Engineer: The site on our target, an Hfq-related RNA-binding protein from Synechococcus, mixes greasy strand residues with charged side chains and an acidic turn. How does an antibody Fv cover it while compensating polar groups for the water they lose?

The target sequence is: MTYRFSLADRAVVTDFNTGIPSVRRLQKVIKDRETLEVKLNTGDVFVGQLRWQDPDCLCLADTEGRESLLWRSAIAFIKVRPQS

The starting Fv is: VH: EVQLVESGGGLVQPGRSLRLSCAASGFTLSEYAMHWVRQVPGKGLEWVSGIYLNGDDTGYVKSVKGRFTISRDNAKNSLYLQMNSLRAEDTALYYCVKRDYIGSIPFGVLSWGQGTLVTVSS VL: DIQMTQSPSTLSASVGDRVTITCRASQSIVNFLAWYQQKPGKAPKFLIYKGSSLDRGTPSRFSGSGDGTEFSLTISSLQPDDFATYYCLEILNRPYTFGQGTKVEIK

Analyst: The structures and binding changes here are all computed predictions, not measurements. Numbering runs sequentially along each chain, and I label binder residues heavy or light. Initially, both chains surround target E64 in the turn, while light V30, F32 and L92 cover target V45 and V47.

Engineer: The first round combines Y to R at heavy position 101 with L to M at light position 92. Is that an improvement?

Analyst: No, it's predicted to be a large step backward. Heavy Y101 in CDR-H3 hydrogen-bonds to target D62 and R66, and light L92 rests on target V47. An arginine might repel target R66, but the variant cannot be placed reliably, and neither replacement is isolated.

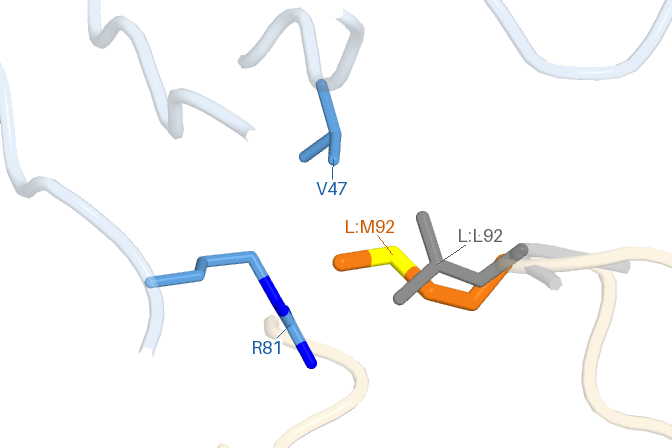
L to M at light position 92 is shown near target V47 and R81, with the old side chain gray, the new orange and target residues blue. Each close-up shows one of several predicted models, with close polar atoms joined by dashes; only those that persist from model to model count as bonds in the text.

Engineer: Suppose we have Y to P at light position 96. Is this a poorer binder?

Analyst: No, it's modelled as about as good as before. This CDR-L3 tyrosine touches target T63 and hydrogen-bonds to target E64. Proline makes no lasting contact, so those interactions seem dispensable here. The starting design remains the current lead.

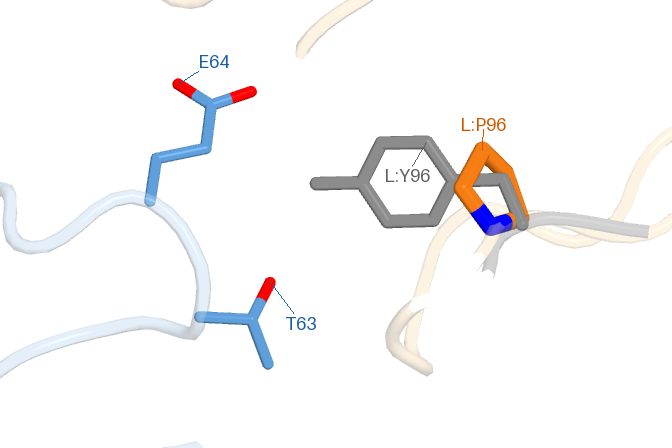
Y to P at light position 96 is shown with target T63 and E64.

Engineer: Does N to T at light position 93 give better affinity?

Analyst: No, predicted affinity is about equal, so asparagine stays. Both small polar side chains only graze target T63, although neighbouring light R94 loses its packing there.

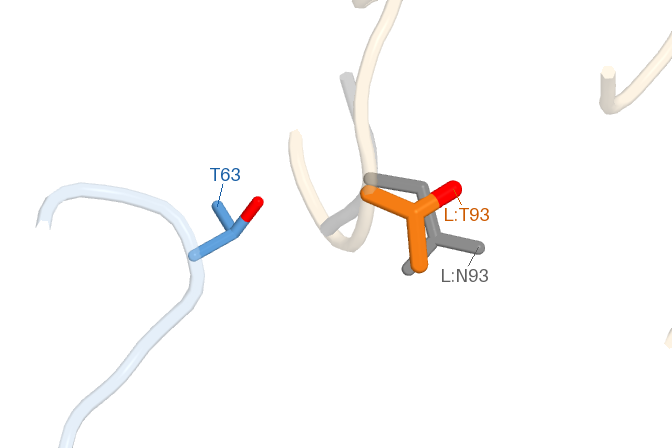
N to T at light position 93 appears beside target T63.

Engineer: Is binding lost with E to Y at heavy position 31?

Analyst: Yes, predicted binding declines sharply. Heavy E31 in CDR-H1 hydrogen-bonds to target R66 through its backbone, which tyrosine could also do. The variant has no trustworthy pose, and the contacts don't explain the loss.

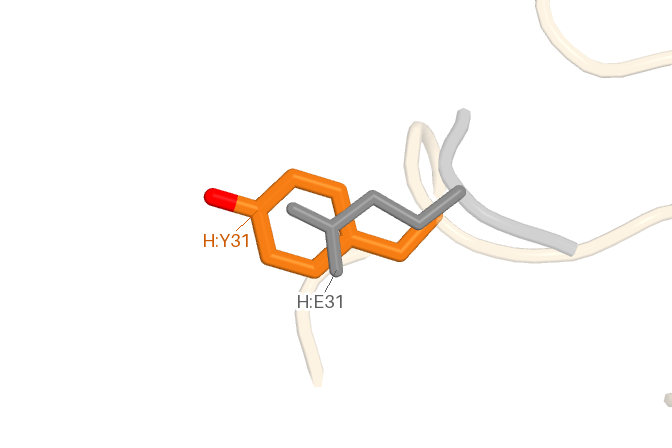
E to Y at heavy position 31 is overlaid on the earlier design's pose.

Engineer: Is I to G at heavy position 105 an improvement over the current lead?

Analyst: Yes, a predicted improvement, and it carries forward. Isoleucine lies against target D44, whereas glycine makes a backbone hydrogen bond to target R66. Heavy P106 gains contact with target D44 and V45, though heavy E31 and Y101 lose their hydrogen bonds to target R66. Removing a greasy branch beside a carboxylate may let CDR-H3 settle closer.

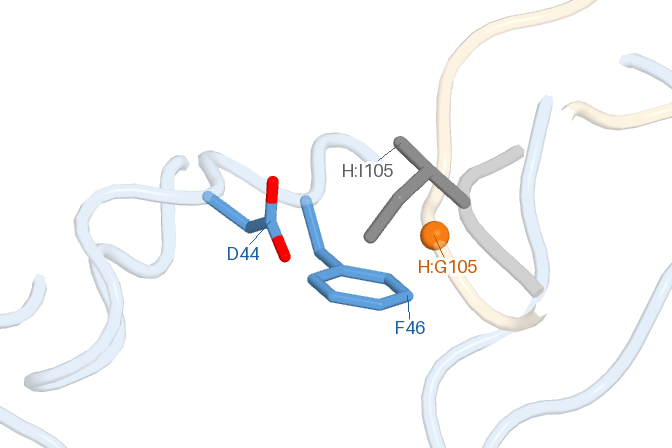
I to G at heavy position 105 is shown with target D44 and F46.

Engineer: Suppose the next round brings Y to T at heavy position 52. Is the binder poorer?

Analyst: No, it's expected to be about as good, and tyrosine stays. Threonine keeps this CDR-H2 position against target E64 and also touches target G65, while heavy L53 loses contact with target R66. The aromatic ring appears unnecessary.

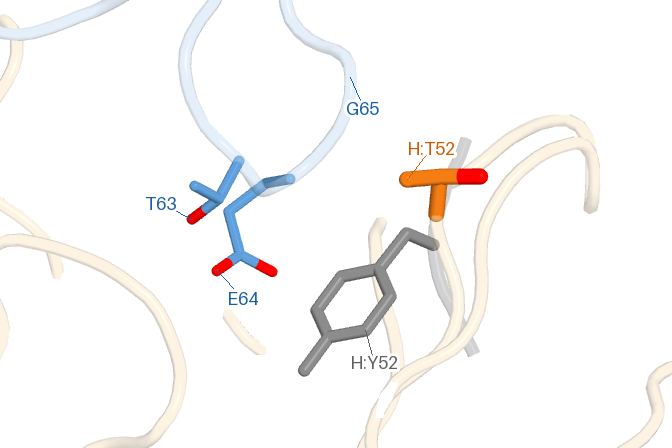
Y to T at heavy position 52 appears with target T63, E64 and G65.

Engineer: Does Y to R at heavy position 52, with N to Y at light position 31, give better affinity?

Analyst: Yes, better predicted affinity, and both join the current lead. Heavy R52 still meets target E64 and adds a hydrogen bond to the target T63 backbone, despite the like charge of target R51 nearby. In CDR-L1, light N31 has no stable contact, but tyrosine reaches target V45, lying against it and hydrogen-bonding to its backbone. Either replacement could supply the gain.

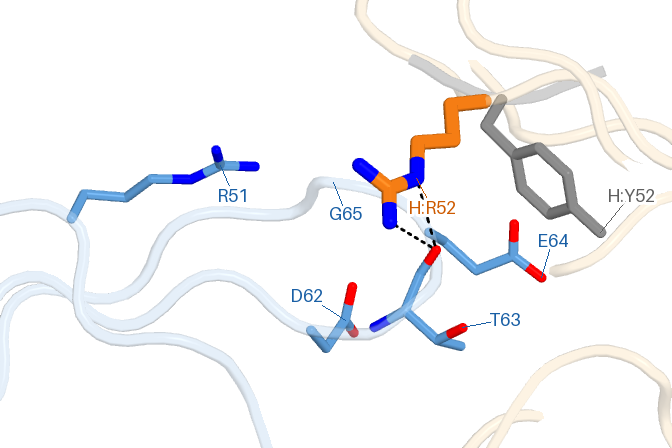
Y to R at heavy position 52 is shown with target R51 and D62 through G65.

Engineer: Is binding lost with R to N at heavy position 99 and K to R at light position 50?

Analyst: Yes, modelled binding falls steeply. In the current lead, heavy R99 forms a salt bridge with target E64, and light K50 forms one with target D44. Asparagine removes one charge and arginine reshapes the other, but without a dependable pose I can't assign the cause.

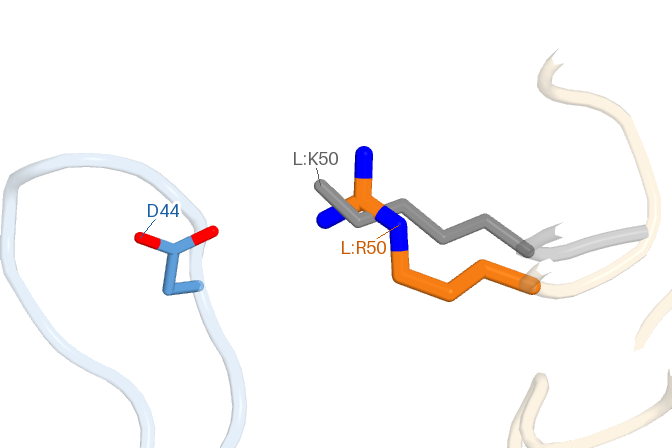
K to R at light position 50 is overlaid on the earlier design's pose beside target D44.

Engineer: Is Y to I at heavy position 101, plus N to S at light position 93, an improvement?

Analyst: No, it's a predicted step backward. Isoleucine still touches target R66 but lacks a hydroxyl to bond with target D62, and heavy G105 loses its bond to target R66. Serine, like asparagine, merely brushes target T63, so the heavy replacement is the likelier cause.

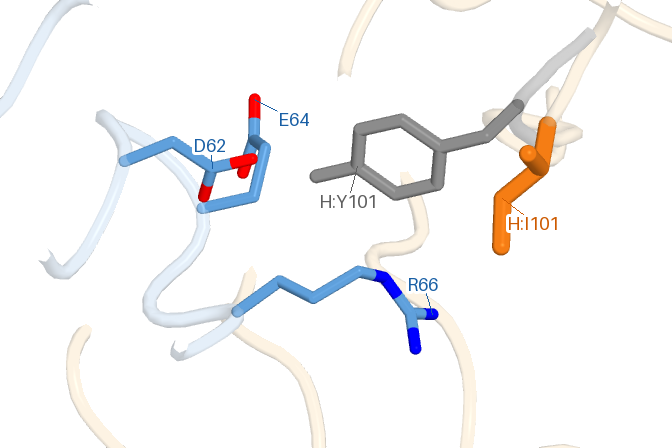
Y to I at heavy position 101 appears with target D62, E64 and R66.

Engineer: Suppose we have G to I at heavy position 105. Does the binder become poorer?

Analyst: Yes, poorer in the prediction. Restoring isoleucine trades the backbone hydrogen bond to target R66 for packing against target D44. Glycine is therefore favored in both backgrounds, perhaps for its small size or flexibility.

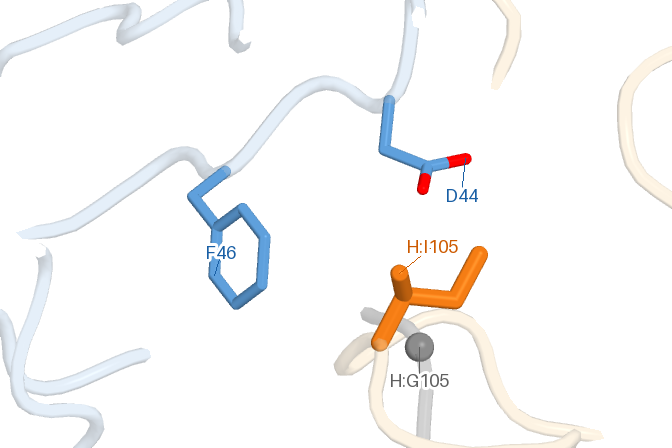
G to I at heavy position 105 is shown with target D44 and F46.

Engineer: Does A to S at heavy position 33 give better affinity?

Analyst: No, computed affinity is about equal, so alanine stays. Serine keeps the contact with target E64 and adds a hydrogen bond, but heavy H35 loses its own bond to that glutamate. The two effects may cancel.

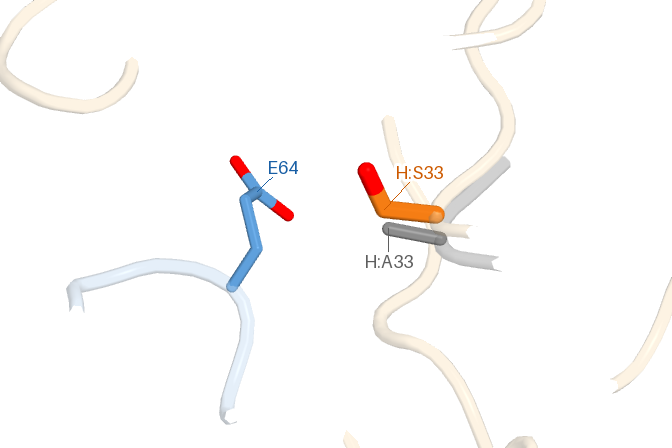
A to S at heavy position 33 appears beside target E64.

Engineer: Is binding lost with Y to A at heavy position 101 and R to H at light position 94?

Analyst: Yes, predicted binding declines. Alanine gives up tyrosine's contacts with target D62 and R66, and heavy G105 loses its bond to target R66. Light H94 keeps the backbone bond to target T63 and adds a hydrogen bond to target E64. That suggests the missing tyrosine matters, though this round doesn't isolate it.

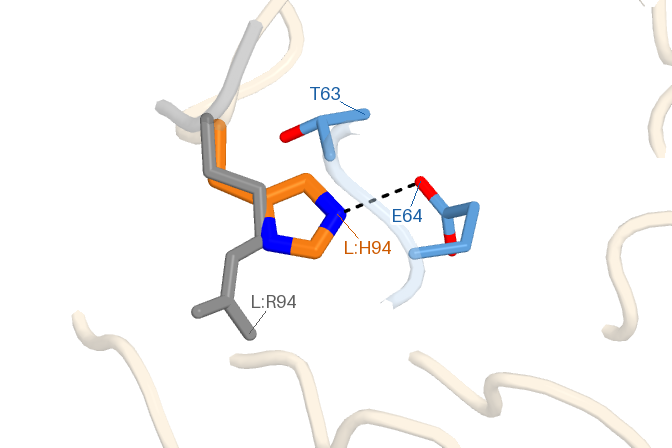
R to H at light position 94 is shown with target T63 and E64.

Engineer: Is S to G at heavy position 104 an improvement?

Analyst: No, it's modelled as on par, and serine stays. Both residues hydrogen-bond to target R66 through the backbone, which needs no side chain.

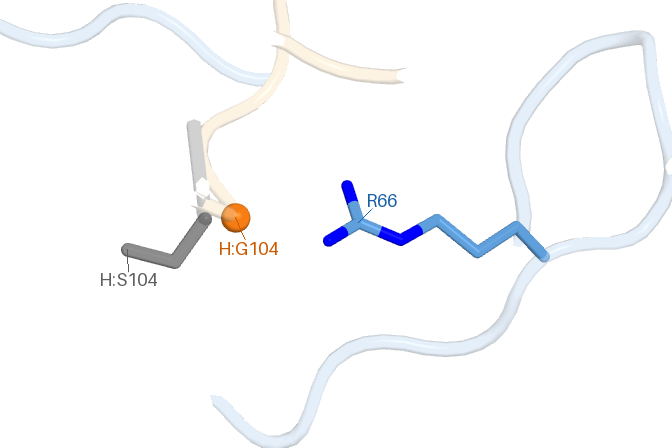
S to G at heavy position 104 appears beside target R66.

Engineer: Suppose R to K at heavy position 52 comes with Y to W at light position 96. Is the binder poorer?

Analyst: Yes, it's predicted to be poorer. Lysine lies along target T63, E64 and G65 without arginine's bond to the target backbone. Tryptophan hardly meets target E64 and loses tyrosine's hydrogen bond. Since proline is tolerated there in an earlier round, the cause may be tryptophan's bulk or the missing arginine.

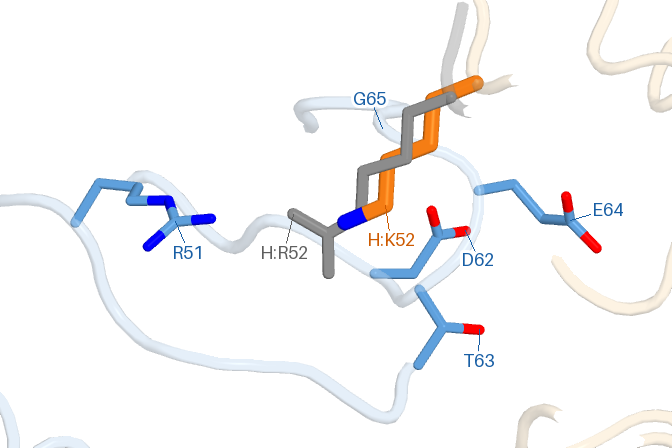
R to K at heavy position 52 is shown with target R51 and D62 through G65.

Engineer: Does R to F at heavy position 99 give better affinity?

Analyst: No, expected affinity is about equal, so the current lead stands. Phenylalanine preserves the packing against target E64 without the salt bridge, suggesting that this position doesn't require a positive charge.

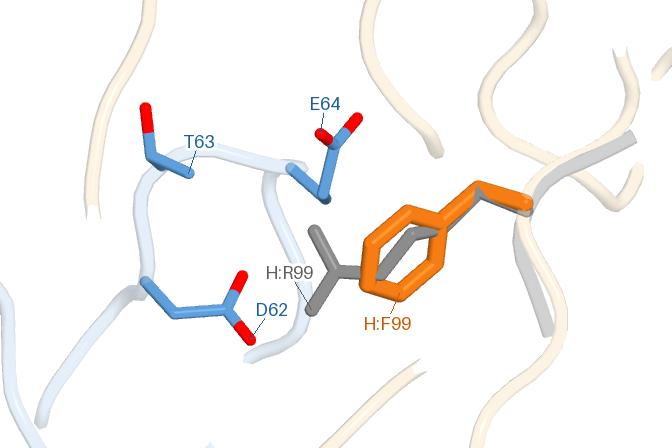
R to F at heavy position 99 appears with target D62, T63 and E64.

Engineer: Is binding lost with R to H at heavy position 99 and P to S at heavy position 106?

Analyst: No, predicted binding is gained, and both carry forward. Histidine rests against target E64, whose salt bridge now comes from light R94. Proline only packs along target D44, V45 and F46. Serine still touches target F46, but adds a backbone-to-backbone hydrogen bond with target V45 and a bond to the target V47 backbone. Its amide hydrogen and hydroxyl, both absent from proline, plausibly suit this strand, though neither replacement appears alone.

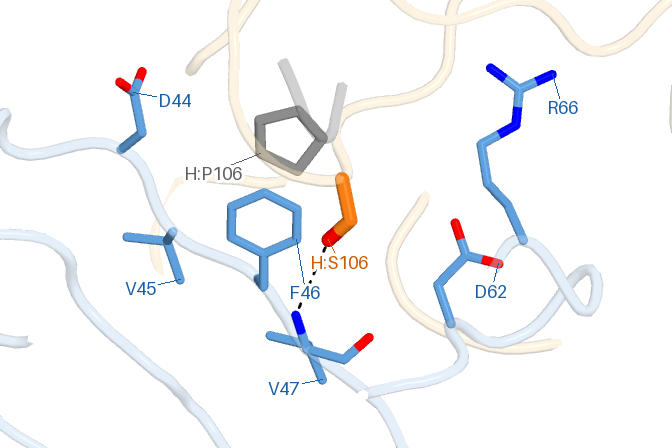
P to S at heavy position 106 is shown with target D44 through V47, D62 and R66.

Engineer: Is Y to W at heavy position 101, with F to L at light position 32, an improvement?

Analyst: No, it's a large predicted step backward. Tryptophan keeps tyrosine's contacts with target D62 and R66 and also touches target E64. Light F32 covers target V45 and V47, but leucine reaches only the latter. Heavy S106 loses both strand hydrogen bonds, and heavy L53 loses its backbone bond with target E64. Either change in bulk might disturb that backbone alignment.

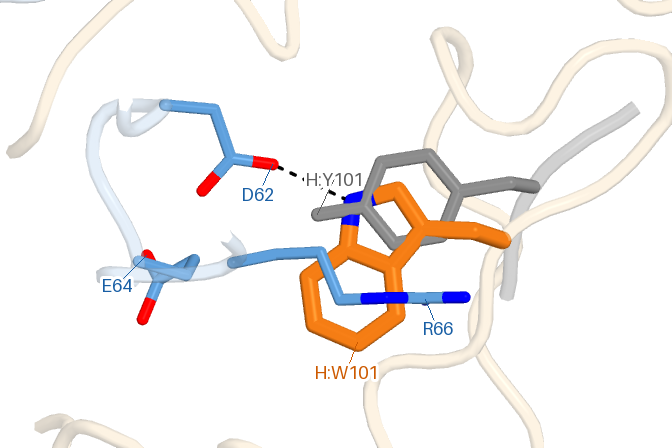
Y to W at heavy position 101 appears with target D62, E64 and R66.

Engineer: Suppose we have R to F at light position 94. Is this a poorer binder?

Analyst: Yes, a far poorer one by prediction. Arginine lies against target T63 and forms a salt bridge with target E64, which phenylalanine only skims. With heavy R99 already replaced, this probably removes the glutamate's remaining charged partner.

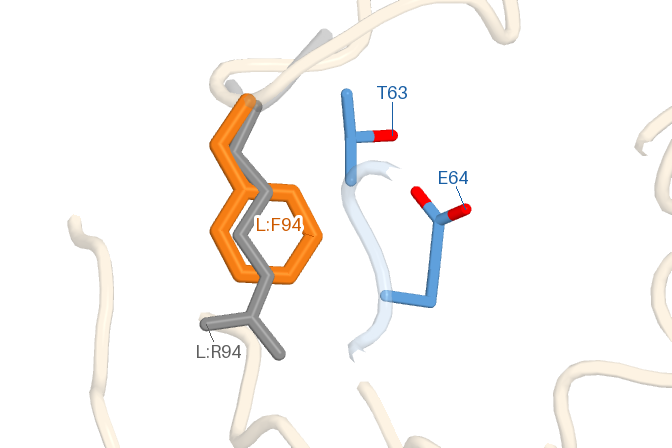
R to F at light position 94 is shown with target T63 and E64.

Engineer: Which design is best overall?

Analyst: The one carrying heavy R52, H99, G105 and S106 with light Y31. It is predicted to bind far better than the start, with a confidently modelled interface.

Its sequence is: VH: EVQLVESGGGLVQPGRSLRLSCAASGFTLSEYAMHWVRQVPGKGLEWVSGIRLNGDDTGYVKSVKGRFTISRDNAKNSLYLQMNSLRAEDTALYYCVKHDYIGSGSFGVLSWGQGTLVTVSS VL: DIQMTQSPSTLSASVGDRVTITCRASQSIVYFLAWYQQKPGKAPKFLIYKGSSLDRGTPSRFSGSGDGTEFSLTISSLQPDDFATYYCLEILNRPYTFGQGTKVEIK

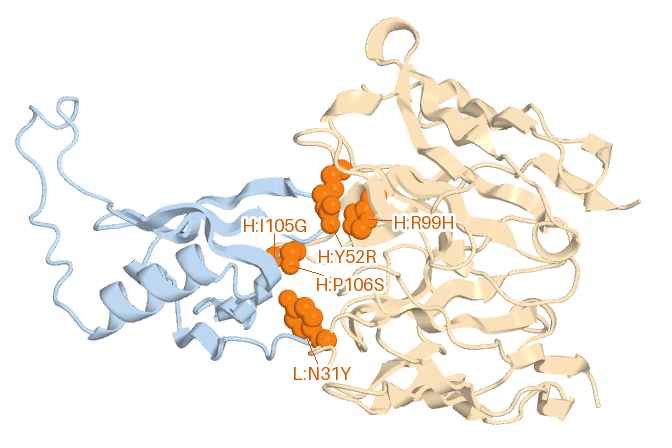
The final complex shows the target in pale blue and the binder in pale orange, with side chains that differ from the start as orange spheres.

Engineer: What does this target want from a binder?

Analyst: The predictions favor hydrogen bonds to the target's backbone in two patches. Along target D44 to V47, they favor a small polar serine at heavy 106 beside glycine at heavy 105. Aromatic light Y31 and F32, with aliphatic light V30 and L92, cover the valines, while light K50 pairs with target D44.

Around target D62 to R66, they favor arginine at heavy 52 and the backbone of heavy L53 bonding to the turn, tyrosine at heavy 101 spanning target D62 and R66, and a positive partner for target E64, here light R94. Heavy 99 can then be a ring that simply packs.

They disfavor isoleucine at heavy 105, tyrosine at heavy 31 and phenylalanine at light 94. Every replacement of heavy Y101 also fares worse, though always alongside another change. Extra contacts with target E64 bring no assured gain, so the predictions favor preserving the backbone bonds over crowding that glutamate.